The target is a bifunctional nuclease family protein from a Chloroflexota bacterium.

Target sequence: MVRCVVESLRQHPDTKQNAVLLKDASGAVLPIMIGPDTASAIAGALTGNKSERPLTHDLLLSAFEKLGVRVARVGITGFVPFNDPKQTGGVFYATLYLERESERIEVDSRPSDAIALAVRTGAPIDVDDAIFAKSSVKPAV

Starting nanobody, numbered sequentially along the chain: QVQLVESGGGLVQAGGSLRLSCAASGFKFNPIAMAWYRQAPGKEREWVAAIILPNGTTKYADSVKGRFTISRDNAKNTVYLQMNSLKPEDTAVYYCYVLTDGRYWGQGTQVTVSA

In silico complex, binder last:
Amino acid sequence: MVRCVVESLRQHPDTKQNAVLLKDASGAVLPIMIGPDTASAIAGALTGNKSERPLTHDLLLSAFEKLGVRVARVGITGFVPFNDPKQTGGVFYATLYLERESERIEVDSRPSDAIALAVRTGAPIDVDDAIFAKSSVKPAV
Amino acid sequence: QVQLVESGGGLVQAGGSLRLSCAASGFKFNPIAMAWYRQAPGKEREWVAAIILPNGTTKYADSVKGRFTISRDNAKNTVYLQMNSLKPEDTAVYYCYVLTDGRYWGQGTQVTVSA
Repeated sequence: MVRCVVESLRQHPDTKQNAVLLKDASGAVLPIMIGPDTASAIAGALTGNKSERPLTHDLLLSAFEKLGVRVARVGITGFVPFNDPKQTGGVFYATLYLERESERIEVDSRPSDAIALAVRTGAPIDVDDAIFAKSSVKPAV
Repeated sequence: QVQLVESGGGLVQAGGSLRLSCAASGFKFNPIAMAWYRQAPGKEREWVAAIILPNGTTKYADSVKGRFTISRDNAKNTVYLQMNSLKPEDTAVYYCYVLTDGRYWGQGTQVTVSA
């Protein structure tokens, strides 16, 4: 597993596609395409205080808190290439690693939702070694 | 290169108004968020206001809510902070911040509010 942080987000000026950028200790960056609603949720959590009205991810964390559940870490743990040979890339999959007392619980998740929870909780973000090696790039200067 | 240039700071009496501008250029990708932060002498930099660009949501720190307004001119890639009903505790260096393909800061503009 490669430990990453959320470096930033970006929107392509022509296609308007949003991406979250995960960066490892060496400075290599993994872009993950995400929808506009989850891009806003991540960007909002990264920018300013969390004194706004509860959003969907805030509500989910409030429910976890009331149930005694914490987000221990999140992982980018799967990648399925597109079924169209003309398209490069594919779909990333995430795992939420939850804990309740000493019980460990794993939940499948979209990367965007997992990352939105991680940035709100301070939970670590890990990426599978093979996935990061295959899909990361060094950022242009 | 990404460049952020703040302007509009100055000296103003309590109860007065100022409008800060941040002209942003050199982006390879569209911004996802634009914000204002401030830092008073001897204090940590604190967030003031933000626009979250995919959905257009604006956010404000409690200390400025109802007095400050953040806005944007997409055609010019400029973000504004309209500051009304200014108080001496608003005295600080105000920094423009942009989240896009990276995190970028302006050099700051001084706002001084006299009693």

The structures and binding outcomes described here are all computed, not measured.

The first variant combines A50S in CDR2 with R103D in CDR3, and predicted affinity decreases sharply. In the starting design, Ala50 only grazes target Thr47, while Arg103 hydrogen-bonds to the backbone of target Val6 and Glu7. Aspartate is shorter and negatively charged, a poor match for backbone carbonyls. That is a plausible cause, but the variant has no reliable pose to check.

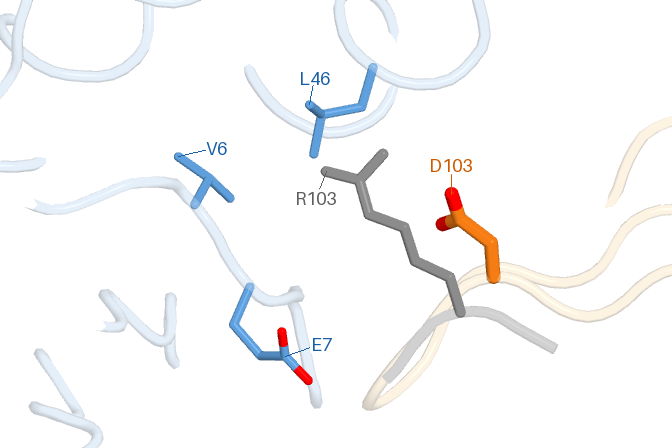
R103D near target Val6, Glu7 and Leu46, with the old side chain gray, the new one orange and target residues blue. Only one of the repeated predictions is pictured each time, with dashes for its possible hydrogen bonds; a bond that most other predictions lack is treated as absent in the text.

F29H in CDR1 together with R103Y also ranks far lower. The binder's Phe29 lies against target Arg10, Gln11 and His12, and histidine offers a smaller, more polar ring. Tyrosine at 103 gives up arginine's charge and flexible reach. With the complex no longer confidently placed, either change could be responsible.

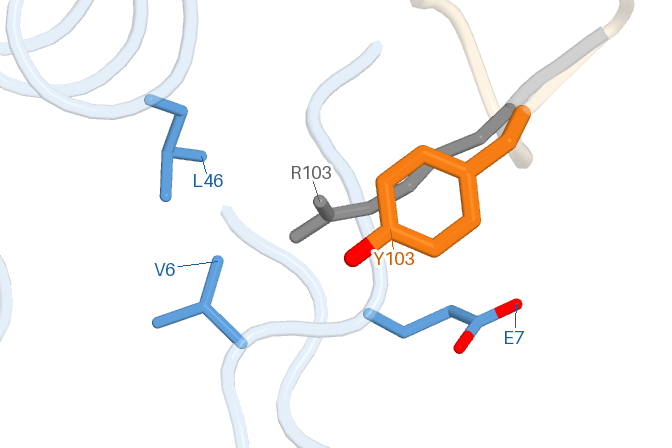
R103Y, laid onto the earlier design's pose, near target Val6, Glu7 and Leu46.

With N30Y and L99Y, computed binding goes down steeply. Asn30 in CDR1 hydrogen-bonds to target Gln11, including a backbone-to-backbone bond, and packs against Pro13. Leu99 in CDR3 rests on target Ser8 and Ala43. Tyrosine may be too bulky at either site, though no dependable pose emerges to show it.

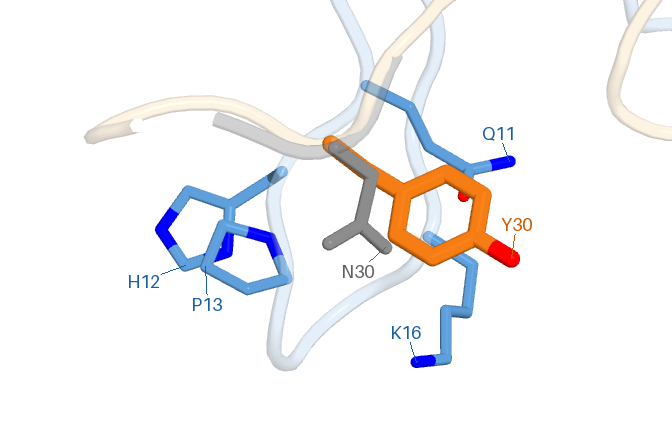
N30Y, laid onto the earlier design's pose, near target Gln11, His12, Pro13 and Lys16.

The CDR2 pair A50L and N55A is predicted to weaken binding greatly. Leucine adds bulk where alanine just reaches target Thr47. The binder's Asn55 packs on Ser40 in the target's helix and hydrogen-bonds to it through its backbone. Alanine keeps that backbone but offers less surface. The variant's placement is too uncertain to say which change matters.

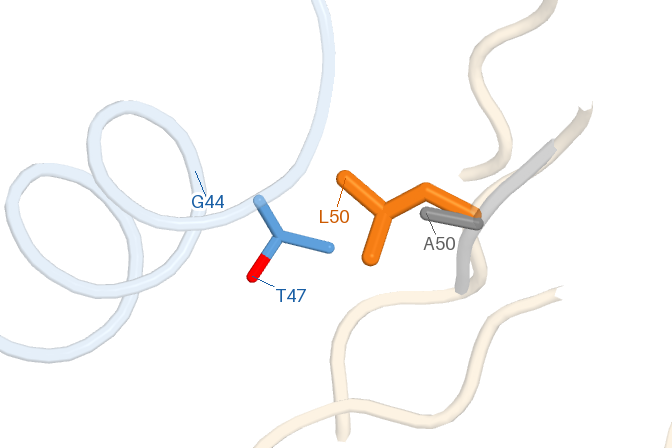
A50L, laid onto the earlier design's pose, near target Gly44 and Thr47.

Next, I32V is paired with R103Y, and predicted affinity is much lower. Ile32 in CDR1 covers target Leu9, Arg10 and Gln11, and valine is one carbon smaller. Again there is no trustworthy pose. Every replacement of the binder's Arg103 has ended this way, which suggests that it matters, although each came with a second mutation.

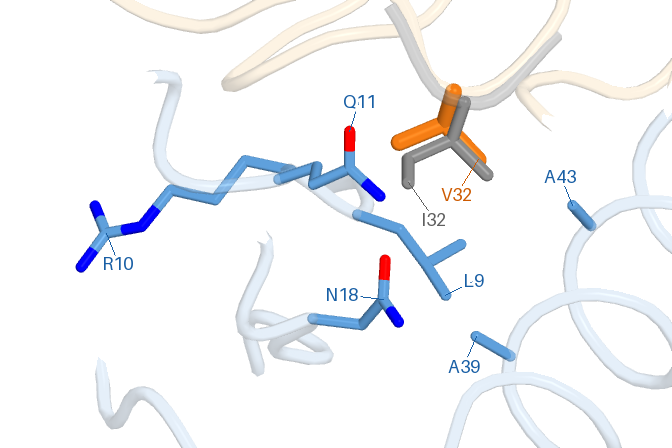
I32V, laid onto the earlier design's pose, near target Leu9, Arg10 and Gln11.

F29Y with I32P ranks far below the starting design. Both new residues stay on the target's strand but cover less of it: Tyr29 loses target His12, and Pro32 loses Gln11. In CDR2, Asn55 lets go of target Ser40 and Lys59 of the Gly44 backbone. The binder's Tyr37 and Tyr97 now meet target Thr47, and Leu99 meets Leu46. Such scattered changes suggest that the whole nanobody has shifted, perhaps because proline constrains CDR1.

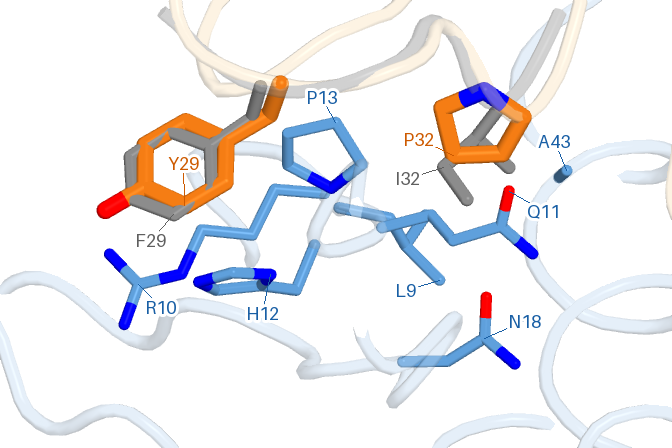
I32P and F29Y near target Leu9, Arg10, Gln11 and His12.

For A50I and N55T, predicted affinity drops a long way. Ile50 packs on target Thr47 more fully than alanine does, but Thr55 loses the hydrogen bond to target Ser40 and only brushes the helix. The binder's Ile52 also leaves target Ala43 and Gly44, and its Trp47 leaves Gly48. Extra bulk at 50 may prop CDR2 away from the helix, or threonine may disturb the loop. New contacts elsewhere do not compensate.

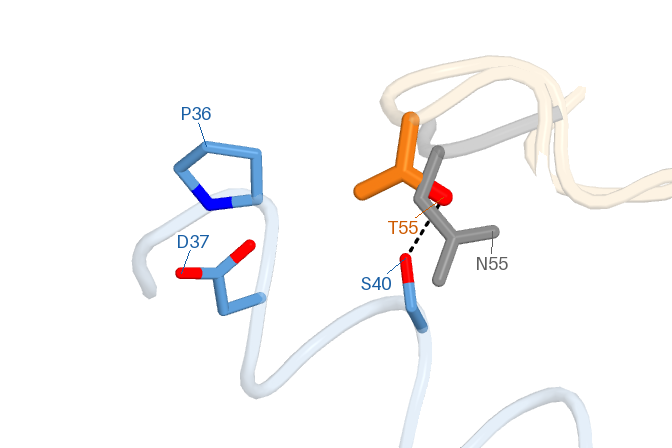
N55T near target Pro36, Asp37 and Ser40.

Combining I52L with G102T sends computed binding far down. Leu52 packs on the same target residues as isoleucine: Ser40, Ala43 and Gly44. The clearer change is in CDR3, where Gly102 hydrogen-bonds through its backbone to target Ser8 and Thr102 hardly reaches it. The loop may need glycine's freedom to make this approach. The binder's Phe29 also loses target His12, and Lys59 its bond to Asn49.

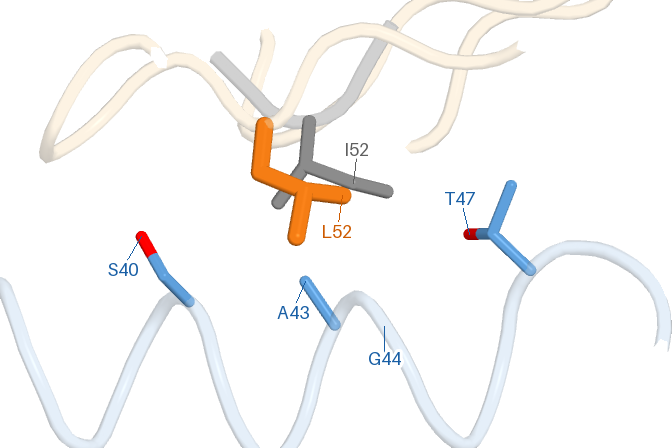
I52L near target Ser40, Ala43, Gly44 and Thr47.

K59L and D101W together are predicted to weaken binding severely. The binder's Lys59 hydrogen-bonds to the backbone of target Gly44, Thr47 and Asn49, where the helix runs into a loop. An ammonium group suits the exposed carbonyls at a helix end, and leucine cannot stand in for it. The binder's Asp101 pairs backbones with target Leu9 and forms a salt bridge with Arg10, which tryptophan cannot make. The variant yields no credible pose.

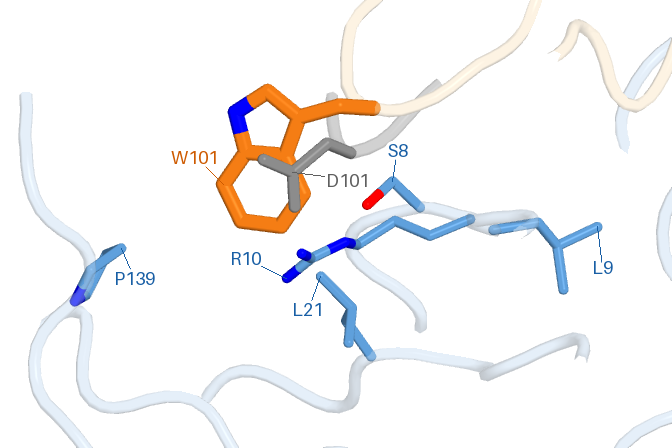
D101W near target Ser8, Leu9, Arg10 and Leu21.

F29Y returns alongside I52E, and predicted affinity is far lower. Glu52 only skims target Ser40, Gly44 and Asn49, probably because a carboxylate is ill suited to the small, uncharged helix residues that isoleucine covers. The other changes repeat those seen with F29Y and I32P: Tyr29 loses target His12, CDR2 loses its bonds to Ser40 and Gly44, and the binder's Tyr37 and Tyr97 settle on target Thr47.

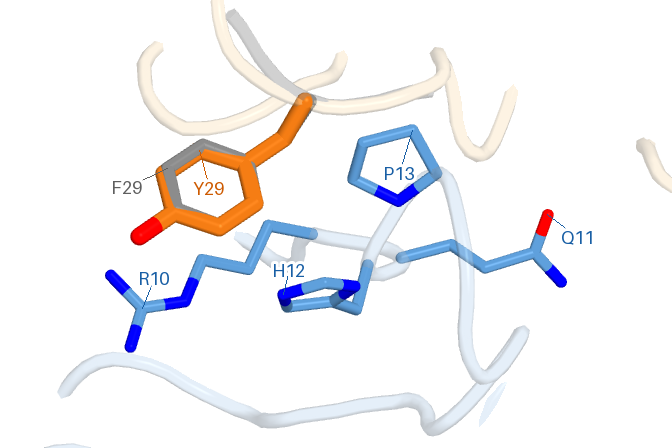
F29Y near target Arg10, Gln11, His12 and Pro13.

When F29Y is combined with I32M, predicted affinity increases, and this becomes the best design so far. Tyr29 keeps phenylalanine's contacts with target Arg10, Gln11 and His12, and Met32 keeps isoleucine's with Leu9, Arg10 and Gln11. Unchanged partners do not explain the gain, and neither mutation can be credited alone. Tyrosine is evidently acceptable at 29, so its earlier poor results probably owe more to I32P and I52E.

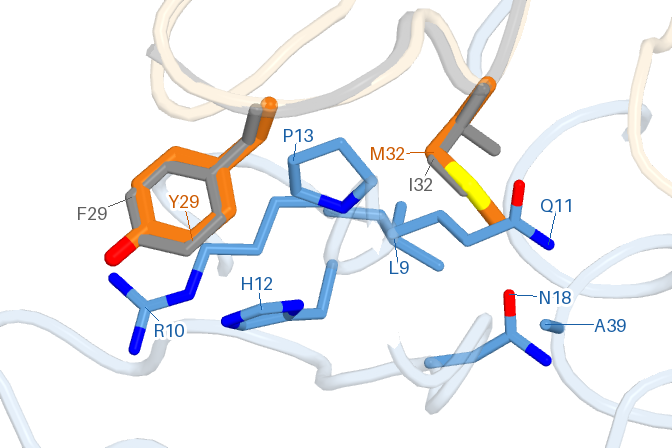
I32M and F29Y near target Leu9, Arg10, Gln11 and His12.

On this new background, I52T with K59V ranks much lower. Ile52 here packs on target Ser40, Ala43, Gly44 and Thr47, whereas the smaller, more polar threonine makes only glancing contact. Val59 packs against target Asn49 but cannot supply lysine's hydrogen bonds to the Gly44 and Thr47 backbone. Both changes appear to loosen the hold on the helix, and the bond from the binder's Tyr37 to target Thr47 reappears.

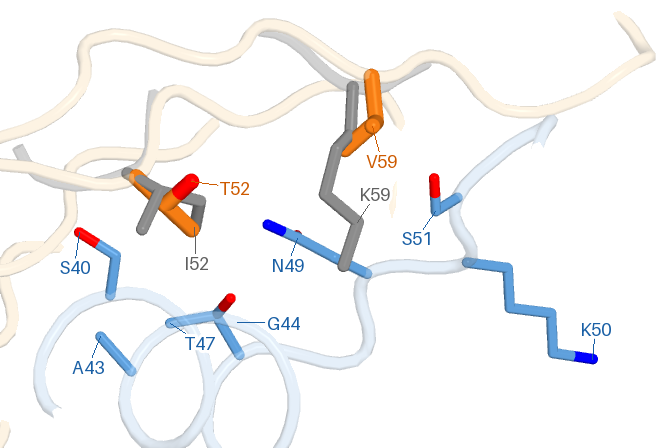
I52T and K59V near target Ser40, Ala43, Gly44, Thr47 and Asn49.

Adding L99I and T100P to the best design so far makes computed binding fall steeply. The binder's Leu99 spans target Ser8 and Ala43, while Thr100 lightly touches Ser8 and Leu9. A β-branched residue followed by proline could distort CDR3 just before the stretch that bonds to the target's strand. That remains conjecture, since the variant does not dock convincingly.

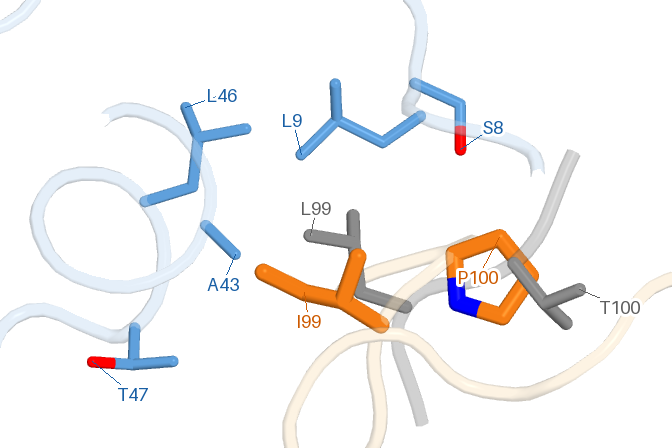
L99I and T100P near target Ser8, Leu9, Ala43 and Leu46.

With M32H and K59N, predicted affinity decreases greatly. His32 keeps target Leu9 and Arg10 and gains a hydrogen bond to Asn18, but leaves Gln11. Asn59 bonds to target Asn49 and packs on Lys50, giving up lysine's bonds to the Gly44 and Thr47 backbone. The binder's Asp101 also stops packing on target Arg10, and its Lys65 on Glu52. The new hydrogen bonds apparently do not repay what is lost.

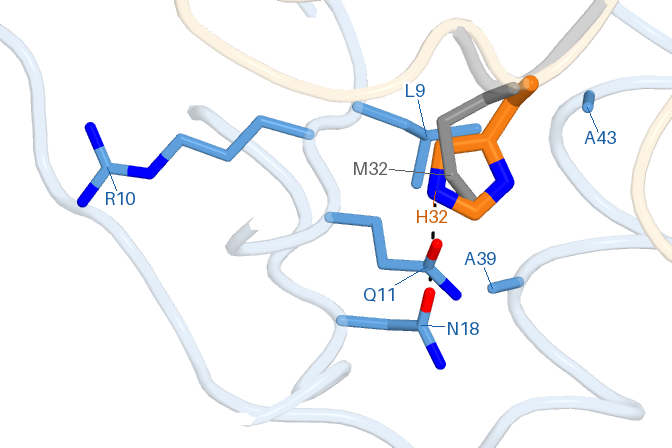
M32H near target Leu9, Arg10, Gln11 and Asn18.

M32L with L53Y is predicted to strengthen binding over the best design so far, and both mutations are kept. Leu32 packs on target Leu9, Arg10 and Gln11, as methionine does. In CDR2, Leu53 has no consistent contact, whereas Tyr53 hydrogen-bonds to target Ser40. The bond comes from its backbone, so the ring may help indirectly by positioning the loop. The two contributions cannot be separated.

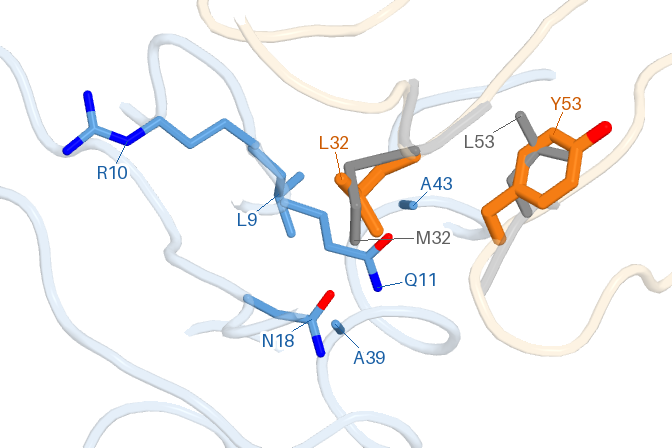
M32L and L53Y, with target Leu9, Arg10, Gln11, Asn18, Ala39 and Ala43 drawn.

This variant is the best overall. It differs from the start by F29Y, I32L and L53Y, has higher predicted affinity, and forms a confidently modelled interface.

Final sequence: QVQLVESGGGLVQAGGSLRLSCAASGFKYNPLAMAWYRQAPGKEREWVAAIIYPNGTTKYADSVKGRFTISRDNAKNTVYLQMNSLKPEDTAVYYCYVLTDGRYWGQGTQVTVSA

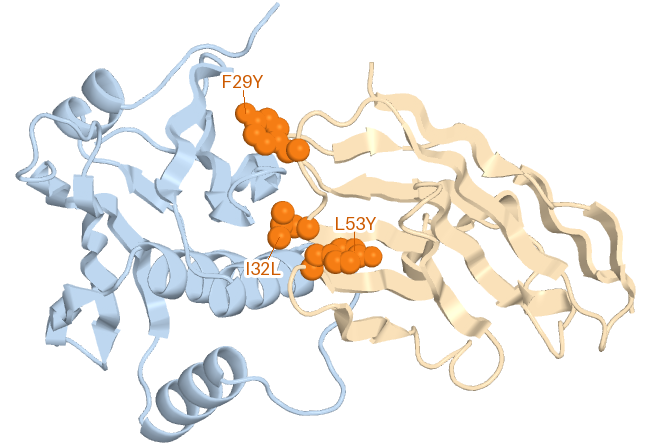
The final complex, with the target pale blue, the binder pale orange and side chains that differ from the start as orange spheres.

The predictions favor a binder that holds both the target's strand from Val6 to His12 and its helix around Ser40 to Gly44. Along the strand, they favor a tyrosine or phenylalanine ring at binder position 29 and a nonpolar chain such as leucine or methionine at 32. The binder's Asn30, Asp101, Gly102 and Arg103 supply hydrogen bonds, many involving backbone, while Leu99 bridges strand and helix.

At the helix, the favored binder keeps alanine at 50, isoleucine at 52, and a CDR2 shape that lets Tyr53 and Asn55 bond to target Ser40 through their backbones. The binder's Lys59 caps the helix end. In the framework, Trp47 packs on target Gly48 and Asn49, and Lys65 forms a salt bridge with target Glu52, although the binder's Asp62 sits close to that same negative charge.

The predictions disfavor replacing binder Lys59 or Arg103, placing polar residues at 52, adding bulk at 50 or 102, and putting proline at 32 or 100. Each warning comes from paired mutations, so none is established alone. New contacts are no guarantee either: the variants in which binder Tyr37 finds target Thr47 all rank far lower, while those that rank higher keep the original anchors on both strand and helix.